# Minibinder substitutions against a Mycobacteroides deazaflavin-dependent nitroreductase

Target sequence: MPRGVGVLTTIGRKSGSPRVTYVKAVRDGDRAYLAAITGRHTLWVKNIQANPQVSLRLTDGTYSGAARPIAPGDPVYDAARERFCGVIHPFDYVENMFHRKGLPSRRKIIELHRAWFEGGAPLVVELDTRA

Starting minibinder: DDEEKEKKFIAALELLAKSIKKVKKKGGDDEEEREDKAELKAAAEELIELVKAGGKSKKALLKMLKKVIKLL

Structure prediction before any mutation:
């Protein structure tokens, strides 16, 4: 997987079946940070609220873990926001021109991702990094 | 599907190429604009390598990415 991209598998809260979604995912040691830009009512966020056990495919492998929403009072929130916003995929430059005027840039991409993190539903995944 | 996603990606790159040309016509050549173009060029070069690594023939997409780089 390219940097900043993950494949998230959640358990469907109604079906019980796995649901696979591409997400922006940023690893920070034994954690990964996600955000649902449309907020708490996003289907995979609802799945996590019903069952926090997830699988997340990252650059260096696929990990099981426990996902939970985070909010500004959470000790991990500031670090999660900084790390999430700081990792940029080259396609983010193409996407950014639909959200900001002028040429895309790193600054504009960080601004957009920060708005998504703060206005959406940010989450942390505690990764199981044991073999 | 892959064909649909590729068409949308090419359309986005065509729009980006038009935006680059529009900026050039306005004579924006200050330091910030040069840095923005360099970042965008590097991103487009990285996208070419990702497309090649995908193992599929994406000739139209690669051609469009190279066109964007040439404009920068």
């Amino acid at each position: 997987m390219p940097r900043g991209v993950g494949v998230l598998t959640t358990i469907g809260r109604k079906s019980g079946s796995p649901r696979v979604t591409y997400v922006k995912a940023v690893r920070d040691g034994d954690r990964a940070y996600l955000a649902a830009i449309t907020g708490r009512h996003t289907l995979w966020v609802k799945n996590i609220q019903a069952n926090p056990q997830v699988s997340l495919r990252l650059t260096d492998g696929t990990y099981s873990g426990a996902a939970r929403p985070i909010a500004p009072g959470d000790p991990v929130y500031d670090a999660a926001r900084e790390r999430f916003c700081g990792v940029i995929h080259p396609f983010d430059y193409v996407e950014n021109m639909f959200h900001r005027k002028g040429l895309p840039s790193r600054r504009k991409i960080i601004e957009l991702h920060r708005a998504w993190f703060e206005g959406g539903a940010p989450l942390v995944v505690e990764l199981d990094t044991r073999a | 599907d892959d064909e649909e996603k590729e068409k949308k990606f090419i359309a986005a790159l065509e729009l980006l190429a038009k935006s680059i040309k529009k900026v050039k016509k306005k004579g924006g050549d200050d330091e910030e604009e040069r840095e923005d173009k360099a970042e965008l060029k590097a991103a487009a070069e990285e996208l070419i390598e990702l497309v090649k690594a995908g193992g599929k023939s994406k000739k139209a997409l690669l051609k469009m990415l190279k066109k964007v780089i040439k404009l920068l």

All structures and binding effects described here come from computation, not from experiment.

## The first helix and its surroundings on the target

After D1S/F9G/V23K/I48L, the binder is predicted to hold the target more loosely than its parent, the starting design. In the parent's first helix, F9 rests against target F91 and V94, and V23 against target L103, while D1 and I48 make no lasting contact. The candidate has no reliable modelled placement. Lost nonpolar packing is a possible cause, but no single substitution can be blamed, and none is kept.

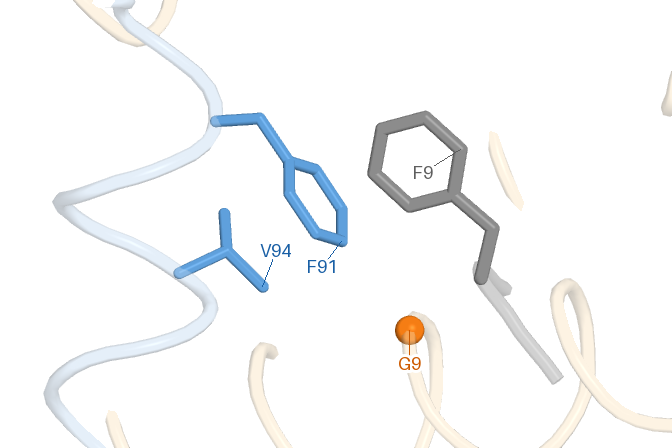
F9G beside target F91 and V94, with the old side chain in gray, the new residue in orange and target residues in blue. Each close-up shows one of several predicted models, with close polar atoms joined by dashes; the discussion ignores those that don't recur across predictions.

E33R/E39I/E46D/L50K: predicted binding deteriorates sharply versus the parent. All four lie in the second helix. Binder E39 leans on target Y93 and hydrogen-bonds to the backbone of target R106, and binder E46 forms a salt bridge with target R3; E33 and L50 only graze the target. Isoleucine cannot make that side-chain hydrogen bond, and aspartate may fall short of the arginine, although no dependable complex emerges to confirm either idea. The parent stays.

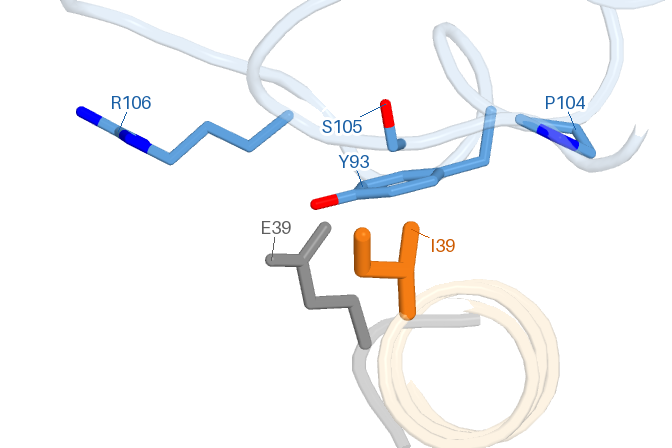
E39I, overlaid on the parent's pose, near target Y93, P104, S105 and R106.

K8R/A12G yields a binder that is predicted to grip the target more firmly than the parent does. Binder K8 has no stable partner, whereas R8 forms a salt bridge with target E95 and lies against target F98. Arginine's flat, charged tip suits an acid next to an aromatic ring. Binder G12 gives up alanine's packing on F98 and only skims the surface. Elsewhere, binder L13 gains target V94, binder D36 replaces K37 against target L103, and binder E32 loses its salt bridge to target R107. The arginine is a plausible contributor, though not isolated. Both substitutions carry forward.

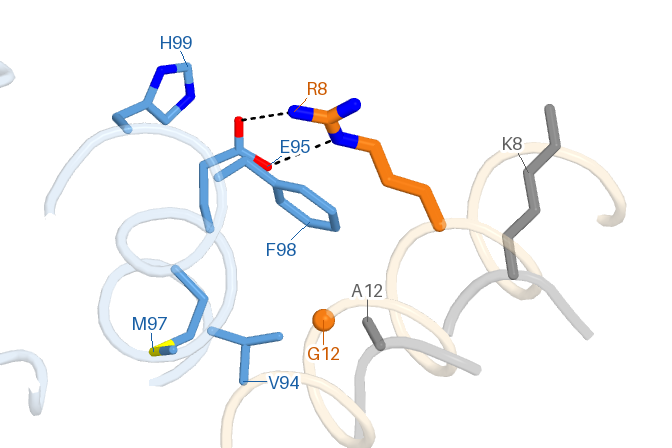
K8R and A12G facing target V94, E95, M97, F98 and H99.

With F9G/L16I, the binder's modelled hold on the target tightens. Binder I16 keeps leucine's contacts with target M97 and P104 and adds target V94, so branching nearer the backbone may fit this nonpolar patch better. Binder G9 retains only faint contact with target F91 and V94. F9G also belongs to the weaker first candidate, which shows why a substitution cannot be judged from one combination. This candidate becomes the parent.

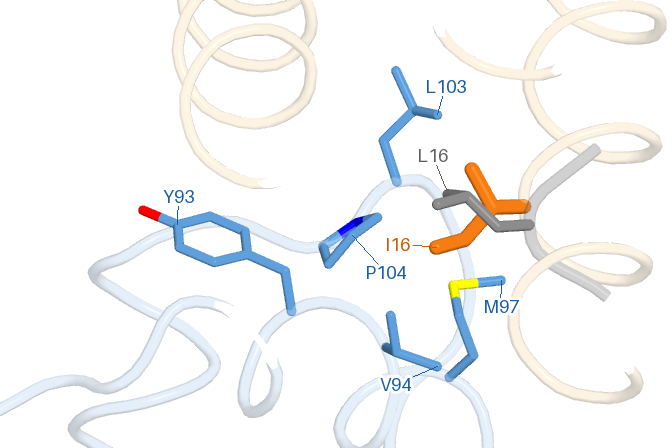
L16I among target Y93, V94, M97, L103 and P104.

## Target F91, F98 and the L103 loop

The predicted binding verdict for R8H/L47A is steady. Binder H8 stays against target F98 and trades the salt bridge with target E95 for a hydrogen bond. In the second helix, A47 loses target P90 but keeps target F91, which binder V51 now also reaches. These replacement contacts may offset the losses. The parent is retained.

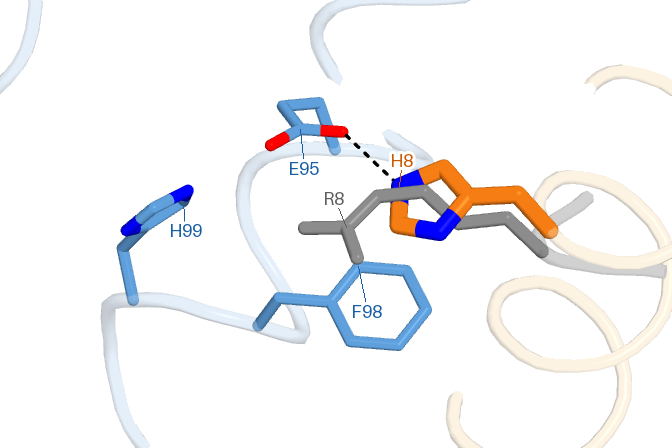
R8H next to target E95, F98 and H99.

The binder bearing E6R/I20L performs like the parent in the predictions. Binder position 6 has no lasting target contact with either charge. Binder L20 settles against target L103, which I20 only brushes, but the closer contact brings no evident gain in this pair. Neither substitution is adopted here.

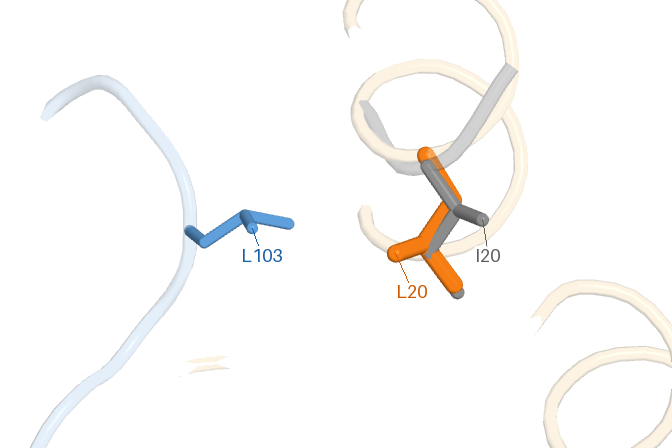
I20L beside target L103.

After S19E/L47A/L62I/L72A, the binder is expected to hold on about as tightly as the parent. Binder S19 hydrogen-bonds to the backbone of target L103; E19 instead lies along target G102 and L103. Binder A47 again loses target P90, while binder V51 and L61 reach target F91, suggesting that neighbours can compensate for a small residue. Binder L50 gains target H89, and binder A11 loses target F98. Positions 62 and 72 stay off the interface. The parent stands.

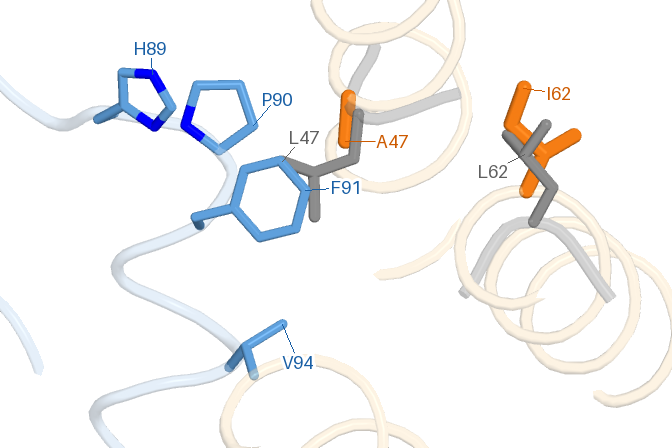
L47A and L62I, shown with target H89, P90, F91 and V94.

D2S/G9V/L15K/S19E: computed binding holds steady versus the parent. Binder V9 restores packing with target F91, and K15 touches target M97 and F98 as leucine does, probably through the nonpolar stretch of its side chain. Binder E19 again exchanges a hydrogen bond for packing, A11 loses target F98, and position 2 remains without a partner. Nothing carries forward.

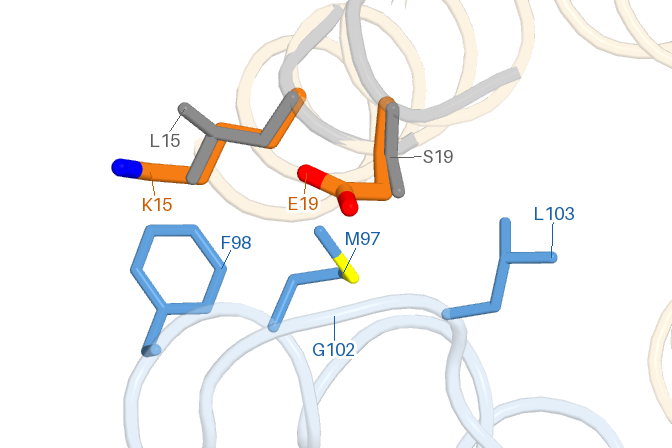
S19E and L15K alongside target M97, F98, G102 and L103.

## Target Y93 to P104

K5R/I16A/I20T/L47F yields a binder with a far weaker predicted grip than the parent's. No trustworthy bound arrangement is found, so the explanation rests on the old contacts. Alanine is probably too short to span target V94, M97 and P104 as binder I16 does, and phenylalanine at binder position 47 may crowd target P90 and F91. Binder K5 and I20 have only marginal contacts to lose, with target Y22 and L103 respectively. The candidate is dropped.

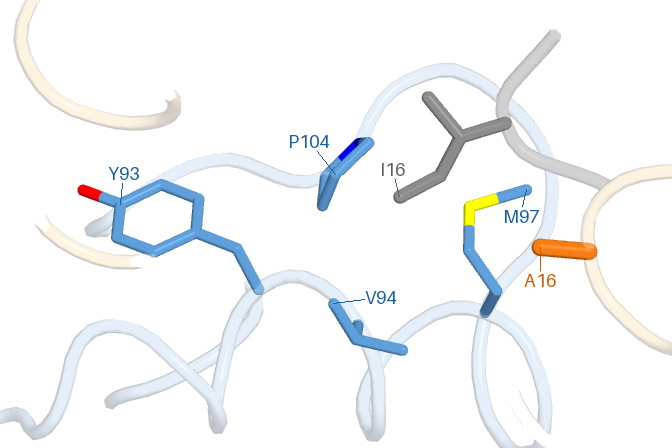
I16A, overlaid on the parent's pose, with target Y93, V94, M97 and P104.

With R8M/E32N, the modelled hold on the target is essentially unchanged. Binder M8 loses the salt bridge to target E95 but keeps target F98 and adds target F91, so nonpolar contact may be able to stand in for the charge pair. Binder N32 gives up only a glancing contact with target R107. The parent keeps R8 and E32.

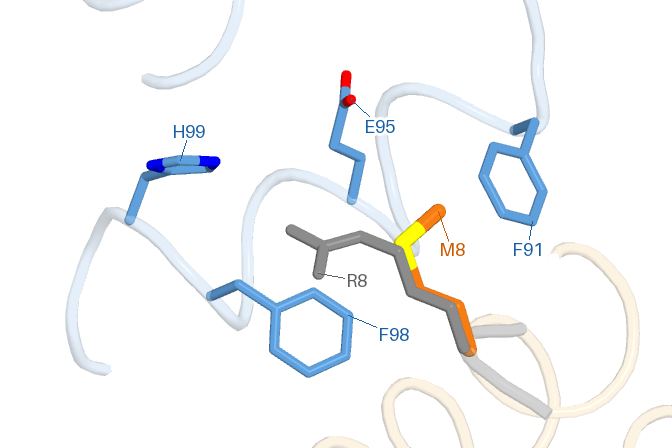
R8M with target F91, E95, F98 and H99.

For K5E/L40Q, the predicted verdict is much worse binding. In the parent, binder L40 sits against target Y93 and P104, whereas K5 hardly reaches target Y22. Placing a polar amide against those two rings is the likelier problem, but the substitutions are not separated and the candidate cannot be placed with confidence. It is set aside.

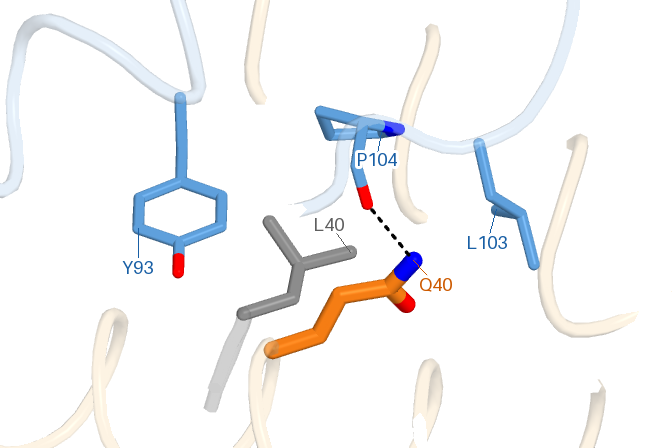
L40Q near target Y93, L103 and P104.

## The second helix against target R3, P90 and Y93

The binder bearing R8Q/E46M underperforms the parent by a wide predicted margin. Two salt bridges disappear: binder R8 with target E95, and binder E46 with target R3. Q8 also keeps only a trace of contact with target F98, while M46 still rests on target P90. Because the histidine and methionine candidates tolerate losing the position 8 bridge, suspicion falls on the missing R3 bridge, the weakened F98 packing, or both. The parent remains.

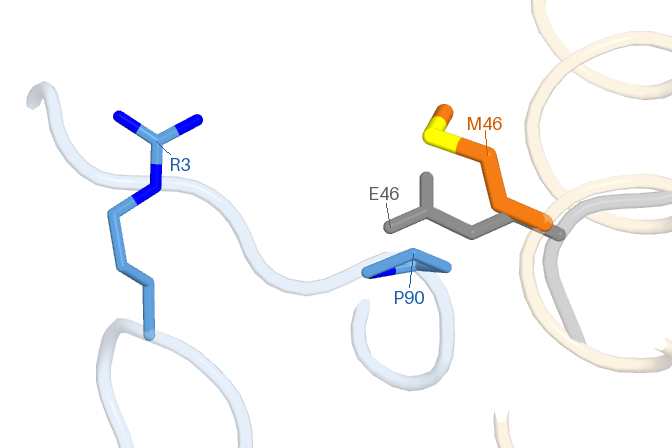
E46M beside target R3 and P90.

After D36I/L47P, the binder is predicted to hold on far more loosely than the parent. Binder D36 contacts target L103 in the parent, and L47 covers target P90 and F91; the candidate has no well-defined binding position. Proline lacks the backbone hydrogen that a helix needs, so it may distort the second helix where it meets the target. The share due to D36I is unknown, and both are discarded.

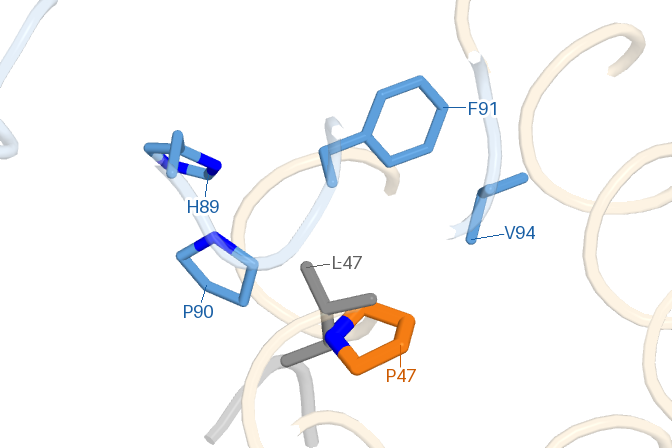
L47P, overlaid on the parent's pose, near target H89, P90, F91 and V94.

I20Q/A43L/E46K/L47R: computed binding deteriorates severely versus the parent. The new contacts are too uncertain to read, but the old ones suggest several problems. Binder A43 fits against target P90 and Y93, where leucine may lack room. Binder K46 puts a positive charge opposite target R3, R47 brings another to nonpolar target P90 and F91, and Q20 adds polarity near target L103. None is retained.

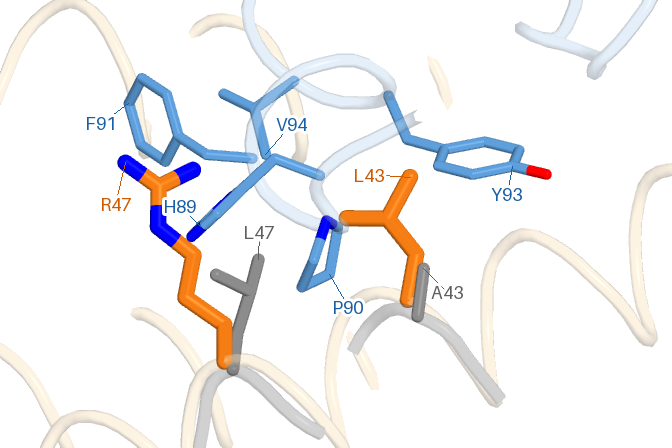
A43L and L47R, overlaid on the parent's pose, with target H89, P90, F91, Y93 and V94.

L13Y/E39A yields a binder expected to grip much less firmly than the parent. Binder E39 packs against target Y93 and hydrogen-bonds both to it and to the target R106 backbone, polar links that a methyl side chain cannot supply. Tyrosine may also be too bulky where binder L13 meets target V94. Without a credible modelled complex, both explanations remain inferences. The parent is unchanged.

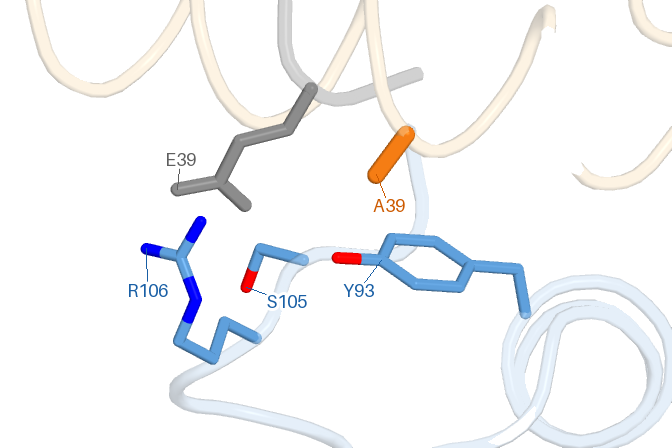
E39A near target Y93, S105 and R106.

## The second helix from target L103 to H89

With I20L/D36A/A44M/L50E, the binder's predicted hold tightens. Binder L20 and A36 both rest on target L103, giving that leucine nonpolar neighbours where one was an acid. Binder E50 exchanges leucine's contact with target P90 for packing and a hydrogen bond with target H89. Binder M44 lightly touches target P90, Y93 and V94, where alanine makes no stable contact. I20L brings no gain in its earlier pairing, so the other substitutions or the combination probably matter. All four carry forward.

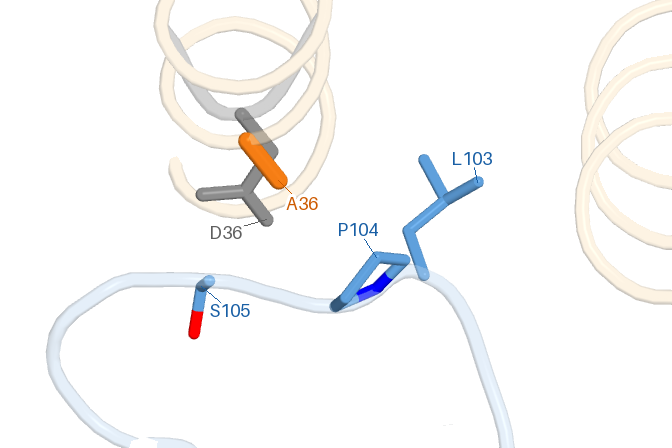
D36A next to target L103, P104 and S105.

The computed verdict on E39K/E50P is greatly worsened binding. Binder K39 still lies against target Y93 but loses both hydrogen bonds and the contact with target S105. Binder P50 loses target H89 and may strain the helix. The binder also shifts, so that R8 leaves target E95 and F98, and A11 leaves F98 too. New packing by binder I16, E33 and L40 evidently does not compensate, and the parent is kept.

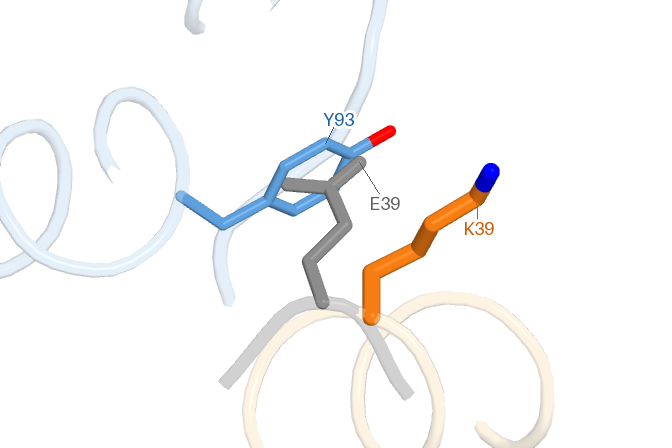
E39K beside target Y93, with the parent overlaid on the candidate's pose.

## The whole interface

The best design carries K8R/F9G/A12G/L16I/I20L/D36A/A44M/L50E. It is predicted to bind far better than the starting design, with a confidently modelled interface in which binder E32 again pairs with target R107.

Final sequence: DDEEKEKRGIAGLELIAKSLKKVKKKGGDDEEEREAKAELKAAMEELIEEVKAGGKSKKALLKMLKKVIKLL

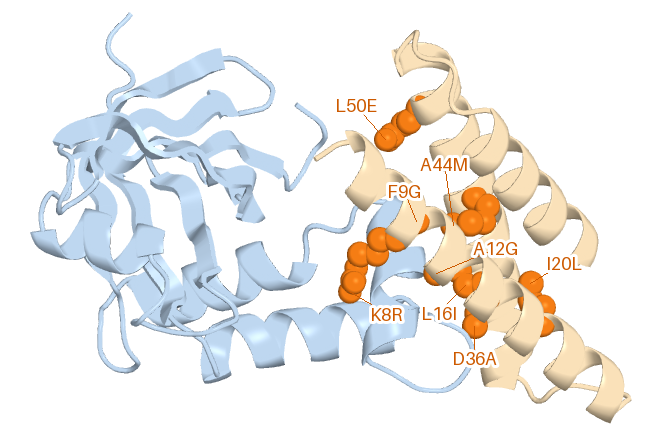
The final complex, with the target in pale blue, the binder in pale orange and side chains that differ from the start as orange spheres.

The predictions favor a nonpolar core spread across two binder helices. In the first, L13, L15 and I16 cover target V94, M97, F98 and P104, with A11 adding to F98. Binder L20 and V23 join A36 of the second helix around target L103. Further along that helix, the favored pattern is leucine at 40, a small residue at 43 and leucine at 47, which together meet target P90, F91, Y93 and P104. Alanine is tolerated at binder position 47, and glycine at 9 and 12.

Around this core, the predictions favor binder glutamates at 39 for target Y93 and the R106 backbone, at 46 for target R3, and at 50 for target H89. Every candidate that replaces E39 or E46 fares far worse, though always with other substitutions present. Binder position 8 suits a side chain that reaches target F98: arginine also pairs with target E95, while candidates with histidine or methionine do about as well.

With the caution that all substitutions are tested in groups, the predictions argue against removing the acids at binder positions 39 and 46, shrinking 16, making 40 polar, enlarging 13 or 43, placing an aromatic or charged residue at 47, and introducing proline into the second helix.